Minibinder edits against a plant peptide methionine sulfoxide reductase

The site on this enzyme, which repairs oxidized methionine, mixes aromatic side chains with charged groups and exposed backbone. A binder has to cover the nonpolar surfaces while compensating any polar groups it takes out of water.

Target sequence: MASNDRQNQKSVNPALEPDLDSPADPGLELAQFAAGCFWSVELAFQRVQGVVKTEVGYSQGQVHDPNYKLVCTGSTNHAEVVRVHFDPKVCPYTTLLDVFWGKHDPTTLNRQGGDIGTQYRSGIYYYNETQAKLARDSLEAKQKEMKVKIVTEILPAKTFYRAEEYHQQYLEKGGRNGSKQSAAKGCNDPIRCYG

Starting binder, 85 residues: MSEYEREFARREAEFRELKREFERAEAARPPDYARLMRLSRRLIAVALALFNMSEDPGYLHDWGRYYQRFKVVLREAAEARRARQ

Here is the predicted structure of the unmutated complex.
């Protein structure tokens, strides 16, 4: 006999829960960012000394267990995100923030270039209060450089839905045209997201 | 070359031409909303077909892009009609 509160959904939406995942290895930390199409954003972080692993995925929306096609409709309110496993002794979180601010336009609400939708919004999703403070300080500093209001959201990291394997390291693997883009640490070649 | 490969090449060429037509229609002043809506629908359909044939997520990204463009064009077309009242 099933209990009267089993099988059906609990009162809590799994998508809104904190991200409780652990880093790949002891001594690493997690960081999470949204800055438009996650293919180019991932490659930018792959090139950072002290970043050990990256994963692309979906987060900050309301739909449990999404897939790429559903996210592409804009109906889930999920952002395309990159989760970064980094060694803070080699790569302080502030270095990751510098990469974040340097790689996209943070002034276009729910849009990045020609990519329109809430999935392409700008966001910093923190794992602790130290990250939250550093993120807010970095926004304040970046705003002083920009004439237009920054629309980046700063929120706690929530459940991370790992995107399908064909999305992981997409540009390093060759992307659409098979032309691999280097993930070598320190590489500063222009990133070509769509070919 | 297999029949599958020939069909993929035909659809890919169609997709490239449709993208060029869409860019021209976007640049038109005043906007040709009827043409933009037709091109968007065709781009959506061809992008999905190319994804289904290749499973390359780049075509699914293209599908999502033109799906969003279609929604924007619909809204702008409706706004333009009301502005003439």
């Amino acid at each position: 006999m099933a209990s009267n509160d089993r099988q059906n959904q609990k009162s809590v939406n799994p998508a809104l829960e904190p991200d409780l995942d652990s880093p790949a290895d002891p001594g690493l930390e997690l960081a999470q960012f949204a800055a438009g199409c996650f293919w180019s954003v991932e490659l930018a972080f792959q090139r950072v000394q002290g970043v050990v692993k990256t994963e692309v995925g979906y987060s900050q929306g309301q739909v449990h267990d999404p897939n790429y096609k559903l996210v592409c409709t804009g109906s889930t309110n999920h952002a395309e995100v990159v989760r970064v496993h980094f060694d803070p002794k080699v790569c302080p979180y502030t270095t990751l923030l510098d990469v974040f601010w340097g790689k996209h336009d943070p002034t276009t609400l729910n849009r990045q270039g020609g990519d329109i939708g809430t999935q392409y919004r700008s966001g910093i999703y923190y794992y602790n209060e130290t990250q939250a403070k550093l993120a807010r300080d970095s926004l304040e500093a970046k705003q002083k450089e920009m004439k237009v209001k920054i629309v980046t959201e700063i929120l706690p990291a929530k459940t991370f839905y790992r995107a399908e394997e064909y999305h992981q390291q997409y540009l390093e693997k060759g992307g659409r045209n098979g032309s691999k883009q280097s993930a070598a640490k320190g590489c500063n070649d222009p990133i070509r997201c769509y070919g | 070359m297999s029949e599958y490969e020939r069909e993929f090449a035909r659809r890919e060429a169609e997709f490239r031409e449709l993208k060029r037509e869409f860019e021209r229609a976007e640049a038109a002043r005043p906007p040709d909303y009827a043409r933009l809506m037709r091109l968007s629908r065709r781009l959506i359909a061809v992008a999905l077909a190319l994804f289904n044939m290749s499973e390359d997520p780049g075509y699914l990204h293209d599908w999502g892009r033109y799906y969003q463009r279609f929604k924007v064009v619909l809204r702008e077309a409706a706004e333009a009609r009301r502005a003439r009242q």

All structures and effects on binding here are computed, resting on a model's judgment of the interface rather than on measurement. The starting binder meets the target mainly through helix 3. Each mutant is built from, and compared with, the best design so far, called the incumbent.

1. P57W+H61I alters helix 3, where Pro57 rests against target Trp39, Tyr166, His167 and Tyr170. Binder His61 sits among target Trp39, Tyr68, Tyr120 and Tyr194 and hydrogen-bonds to Asp115 and Tyr194. Following these edits, the binder is predicted to bind far less tightly, and the start remains the incumbent. The mutant has no reliable placement. Crowding at 57 and lost hydrogen bonding at 61 are both plausible causes.

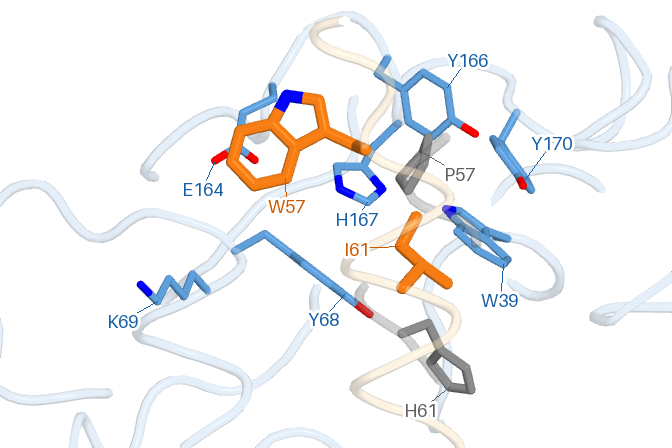
P57W+H61I, with old side chains gray, new ones orange and target residues, including Trp39, Tyr166 and Tyr170, blue. Only one of the repeated predictions is pictured each time, with dashes for its possible hydrogen bonds; the text counts only contacts that most of the models share.

2. E55D+Q68E shortens loop residue Glu55, which grazes target Tyr166, and adds a charge in helix 3. There Gln68 hydrogen-bonds to the backbone of target Cys72 and Thr73 and leans on Ile116. The pair is worth a look, because it severely impairs predicted binding, and it is dropped. No dependable complex emerges. Glutamate cannot donate hydrogen bonds as an amide does, which may matter beside backbone carbonyls.

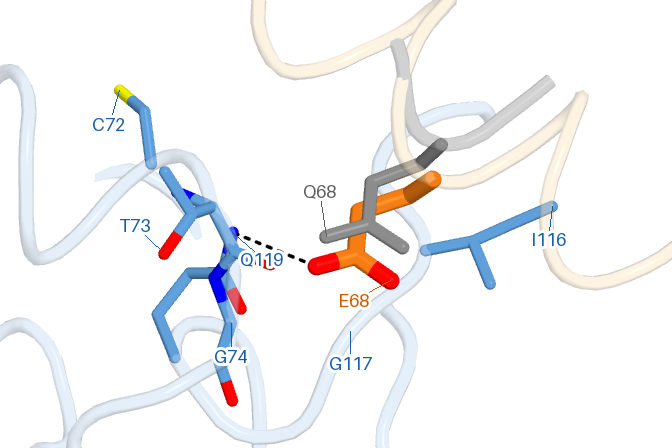
Q68E beside target Cys72, Thr73 and Ile116.

3. Here D56S+R69W is examined. Loop residue Asp56 hydrogen-bonds to target Tyr170 and touches Arg176, while Arg69 in helix 3 lies against target Ile116. Predicted binding is essentially unaffected, and the incumbent stays. Trp69 contacts target Arg111 and Ile116 and hydrogen-bonds to the Gly114 backbone. Ser56 has no lasting partner, and binder Pro57 leaves target Trp39 and His167, so gains and losses may cancel.

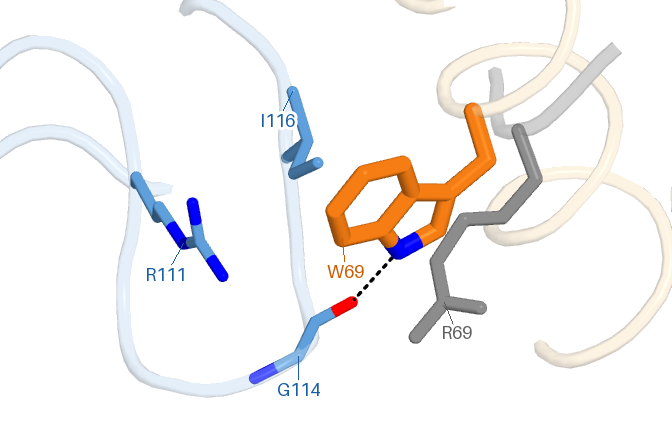
R69W with target Arg111, Gly114 and Ile116.

4. L48A+F51D changes helix 2, where Leu48 only brushes target Lys69 and Phe51 only brushes target Tyr166. In summary, this is a large predicted setback and is not kept. The binder's placement becomes uncertain. Such light contacts do not explain the drop, though removing hydrophobic side chains might loosen the binder's own helical packing.

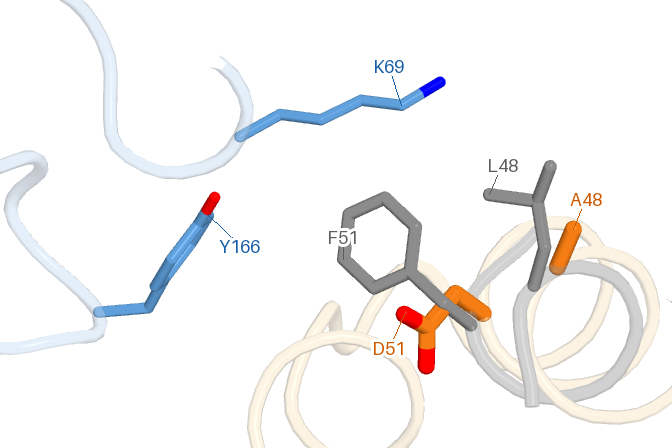
L48A+F51D laid onto the earlier design's pose, near target Lys69 and Tyr166.

5. P57F+G58Q replaces Pro57, seated among the target's aromatic rings, and Gly58, whose backbone hydrogen-bonds to target Arg176. Following these edits, the binder is expected to bind less tightly, so the incumbent stands. The model offers no trustworthy pose. As in mutant 1, a large ring may fit poorly where compact proline begins helix 3, but the glutamine could also be responsible.

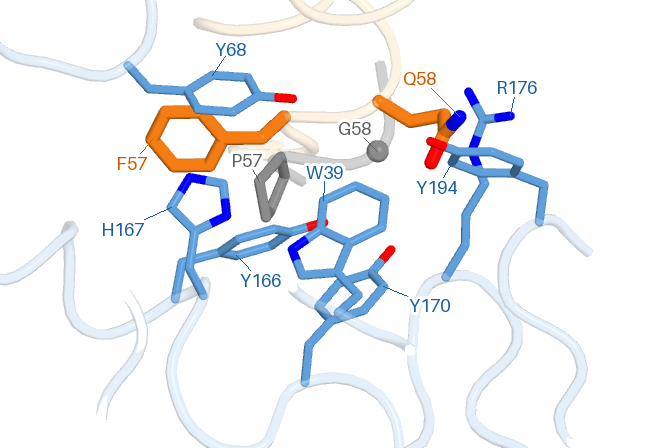
P57F+G58Q among target Trp39, Tyr166, Tyr170 and Arg176.

6. N52D+H61Y changes Asn52 in helix 2, which has no regular target partner, and His61, which hydrogen-bonds to target Asp115 and Tyr194 amid aromatic rings. The pair merits a look, because it improves predicted binding, and it becomes the incumbent. Tyr61 keeps those hydrogen bonds and lies against target Trp39, Asp115 and Tyr194, although binder Gly58 loses its bond to target Arg176. Asp52 stays out of contact. Tyrosine's longer reach with a polar tip is the likelier benefit, but neither edit is tested alone.

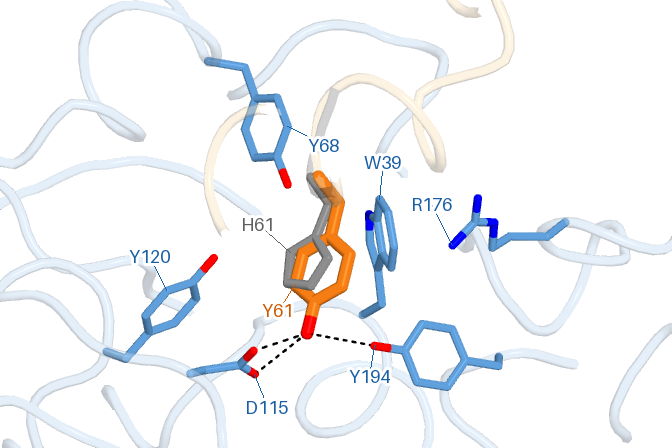
H61Y with target Trp39, Asp115 and Tyr194.

7. Here G58A+R84A is examined. Gly58 now only skirts target Trp39, Tyr170 and Arg176, and Arg84, at the far end of helix 3, makes no sustained contact. Computed binding is about the same, and neither edit is kept. Ala58 meets target Arg176, while binder Asp56 and Pro57 both let go of target Tyr170. A methyl group appears to be tolerated here.

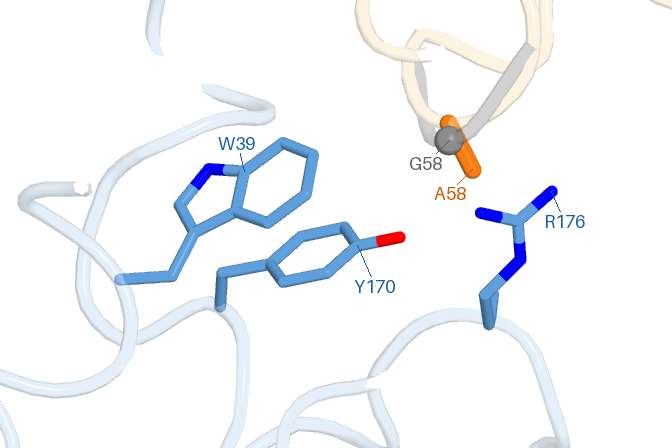
G58A near target Trp39, Tyr170 and Arg176.

8. Y67S+Q68K replaces Tyr67, which covers target Thr73, and Gln68, which bonds to the backbone of target Cys72 and Thr73. The summary is a major computed setback, and the incumbent holds. No convincing pose is found. Serine probably leaves the threonine uncovered, and lysine may be unable to match the amide's hydrogen-bond geometry.

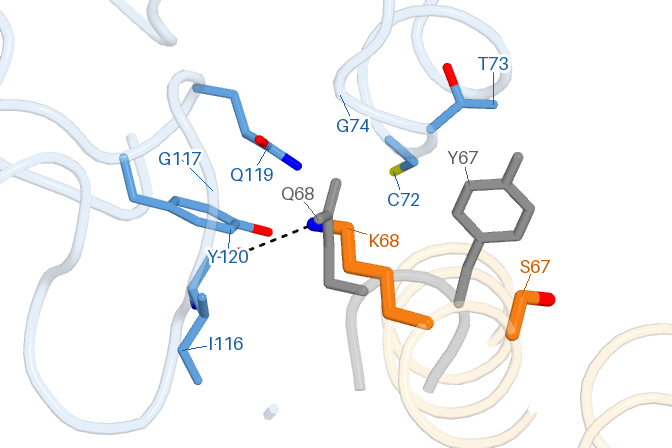
Y67S+Q68K beside target Cys72, Thr73 and Ile116.

9. G64A+K71F edits helix 3 at Gly64, just within reach of target Cys72, and Lys71, which hydrogen-bonds to the backbone of target Thr73. Following this pair, modelled binding is weaker, and the mutant is set aside. Ala64 presses on target Cys72 and binder Val72 gains target Ile116, but Phe71 finds no stable partner and binder Trp63 leaves target Thr73. The lost hydrogen bond, or a methyl wedged into a close approach, could explain the decline.

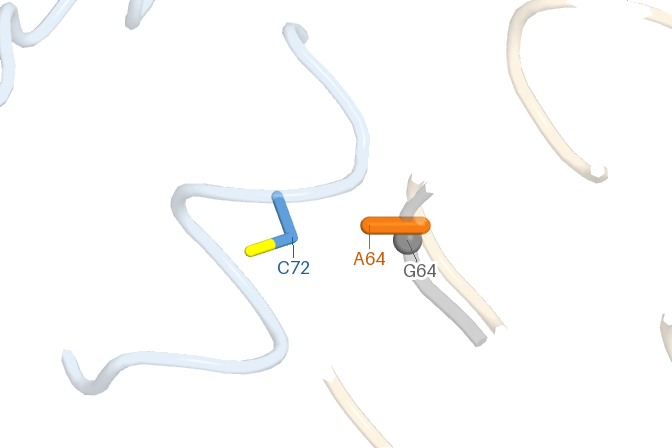
G64A opposite target Cys72.

10. D56Y+G58M enlarges Asp56, hydrogen-bonded to target Tyr170, and Gly58, at the edge of target Trp39, Tyr170 and Arg176. The pair deserves a look, because it impairs predicted binding, and it is not carried forward. Met58 reaches target Trp39, Arg176 and Tyr194, whereas Tyr56 makes no lasting contact. Either the bulky loop residue outweighs the added packing, or methionine may suit that space poorly.

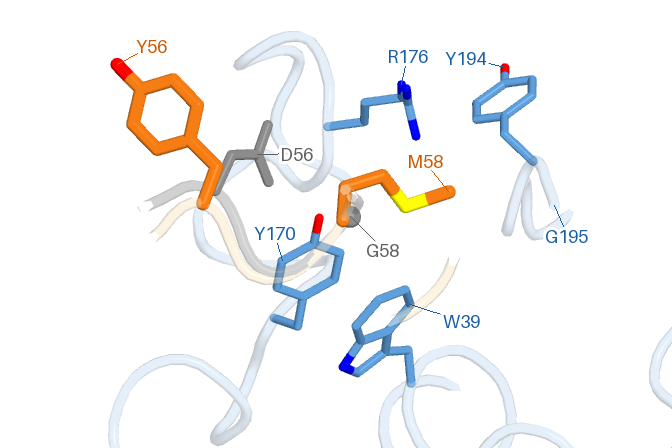
D56Y+G58M with target Trp39, Tyr170, Arg176 and Tyr194.

11. Here L48W+P57W is examined. Leu48 grazes target Lys69, and Pro57 nestles against target Tyr166, His167 and Tyr170. Predicted binding is greatly diminished, leaving the incumbent in place. Trp48 lies along target Lys69, Trp57 contacts target Tyr68, Glu164, Tyr166 and His167, and binder Arg65 forms a salt bridge with target Asp115. These contacts do not explain the loss, though it agrees with the earlier mutants carrying a large ring at 57.

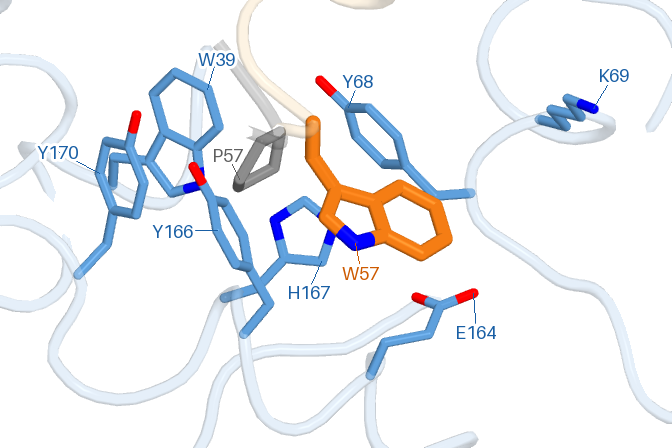
P57W among target Tyr68, Glu164, Tyr166 and His167.

12. Y61L+R65F replaces Tyr61, which touches target Trp39 and hydrogen-bonds to Asp115 and Tyr194, and Arg65, which skims target Gly114. In summary, the prediction is a steep setback, and both edits are discarded. The binder cannot be placed with confidence. Leucine lacks both ring and polar group, a likely cost, although the arginine's removal may contribute.

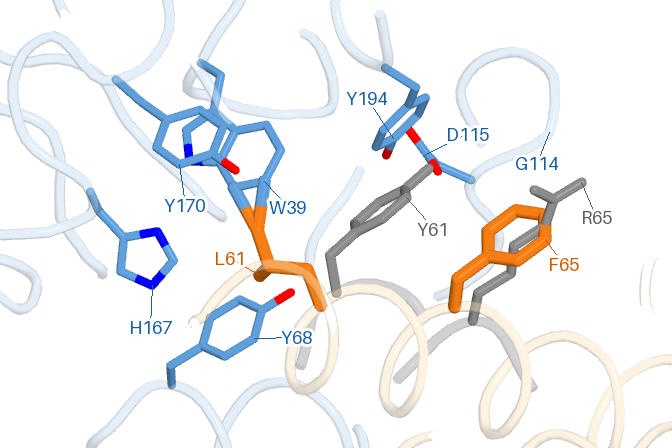
Y61L+R65F near target Trp39, Gly114, Asp115 and Tyr194.

13. D56L+Y61F removes the polar groups that link Asp56 to target Tyr170 and Tyr61 to target Asp115 and Tyr194. Following these edits, binding is predicted to be far weaker, and the incumbent is retained. No reliable pose results. Mutants 3 and 7 lose the Asp56 bond without evident harm, which casts suspicion on the missing hydroxyl at 61. Leucine in the loop may carry its own penalty, however.

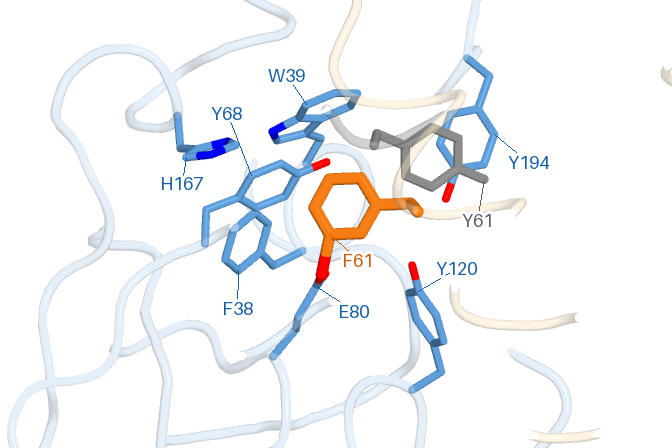
Y61F with target Trp39, Tyr68, Tyr120 and Tyr194.

14. L48D+G58F changes marginal contacts, Leu48 beside target Lys69 and Gly58 beside target Trp39, Tyr170 and Arg176. The pair is worth a look, because it improves predicted binding, and it becomes the incumbent. Asp48 forms a salt bridge with target Lys69, and Phe58 settles against target Trp39, Arg176 and Tyr194. Binder Phe51 and Leu60 gain target Tyr166, while binder Asp62 loses its salt bridge to target Arg176 and binder Gln68 its bond to target Thr73. Charge pairing and aromatic packing could each help, and their shares are unresolved.

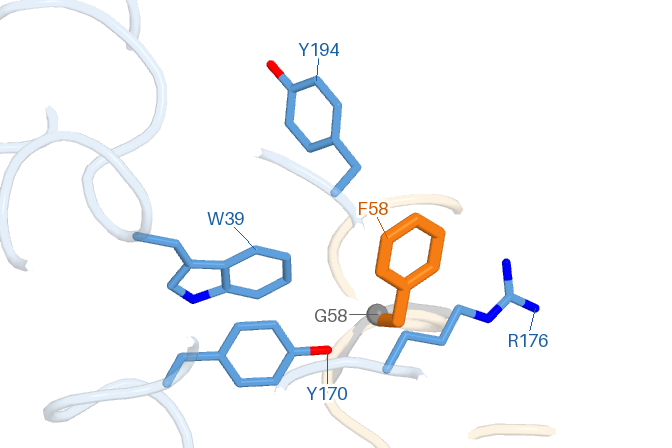
G58F among target Trp39, Tyr170, Arg176 and Tyr194.

15. Here Y61N+Q68T is examined. Tyr61 touches target Trp39 and Tyr194 and hydrogen-bonds to Asp115, while Gln68 spans target Ile116 and the Cys72 backbone. Modelled binding is sharply diminished, and the incumbent stays. Asn61 retains only target Trp39, which binder Phe58 loses. Thr68 bonds to target Gln119 and the Cys72 backbone but leaves Ile116, and binder Arg65 pairs with target Asp115. Polarity seems insufficient when the side chains are too short to preserve packing.

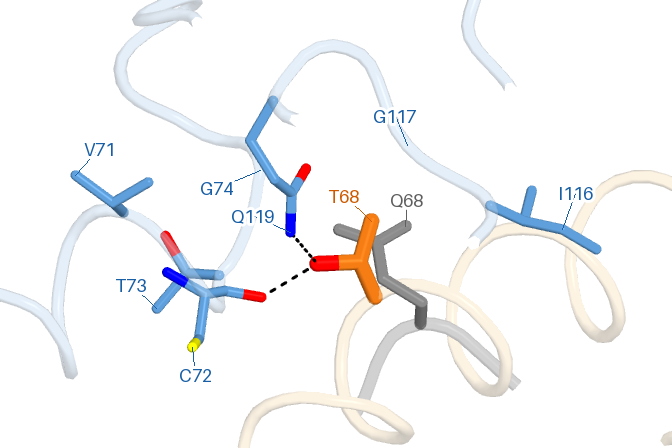
Q68T beside target Cys72, Ile116 and Gln119.

16. D48E+F51L lengthens Asp48, salt-bridged to target Lys69, and replaces Phe51, which rests on target Tyr166. The summary is a large predicted setback, and the pair is not kept. Glu48 has no consistent partner, and Leu51 only grazes target Lys69 and Cys72. Binder Ser54 and Glu55 take over that lysine and binder Tyr61 gains target Tyr120, while binder Pro57 and Phe58 lose target Tyr170 and Trp39, respectively. These conservative edits appear to shift the binder across the site.

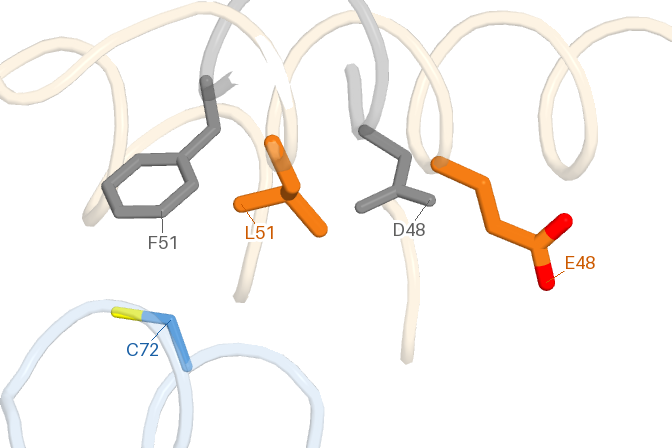
D48E+F51L near target Cys72, with the old binder laid onto the new pose.

The best design overall is mutant 14, which carries L48D+N52D+G58F+H61Y. It is predicted to bind far better than the start, with a confidently modelled interface.

Final sequence: MSEYEREFARREAEFRELKREFERAEAARPPDYARLMRLSRRLIAVADALFDMSEDPFYLYDWGRYYQRFKVVLREAAEARRARQ

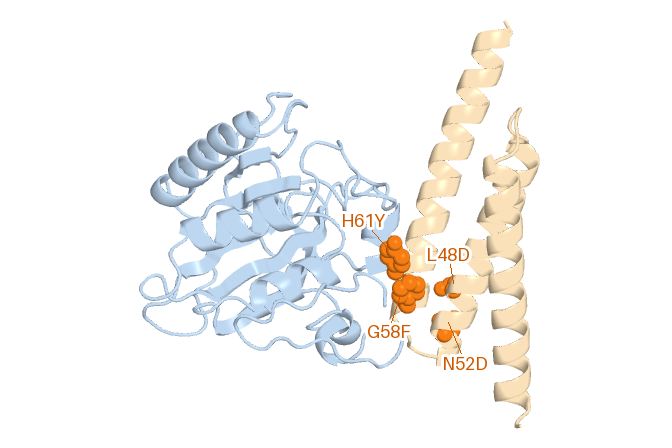
The whole final complex, with the target pale blue, the binder pale orange and side chains that differ from the start as orange spheres.

The predictions favor a binder whose helix 3 begins with compact Pro57, followed by Phe58 against target Trp39, Arg176 and Tyr194. At 61 they favor a ring with a polar group, ideally tyrosine reaching target Asp115. Binder Leu60, Trp63 and Tyr67 provide broad nonpolar cover for the target helix running from Tyr68 to Thr73, while binder Gln68 and Lys71 offer long hydrogen-bond donors to the backbone of target Cys72 and Thr73. On helix 2, the favored combination is Asp48 facing target Lys69 with Phe51 on target Tyr166.

The predictions disfavor large rings at 57, nonpolar or short side chains at 61, bulky replacements at 56, and giving up Phe51 or Gln68. Each of these preferences is inferred from paired edits. Added contacts alone are a poor guide, since several mutants gain them with no rise in predicted binding.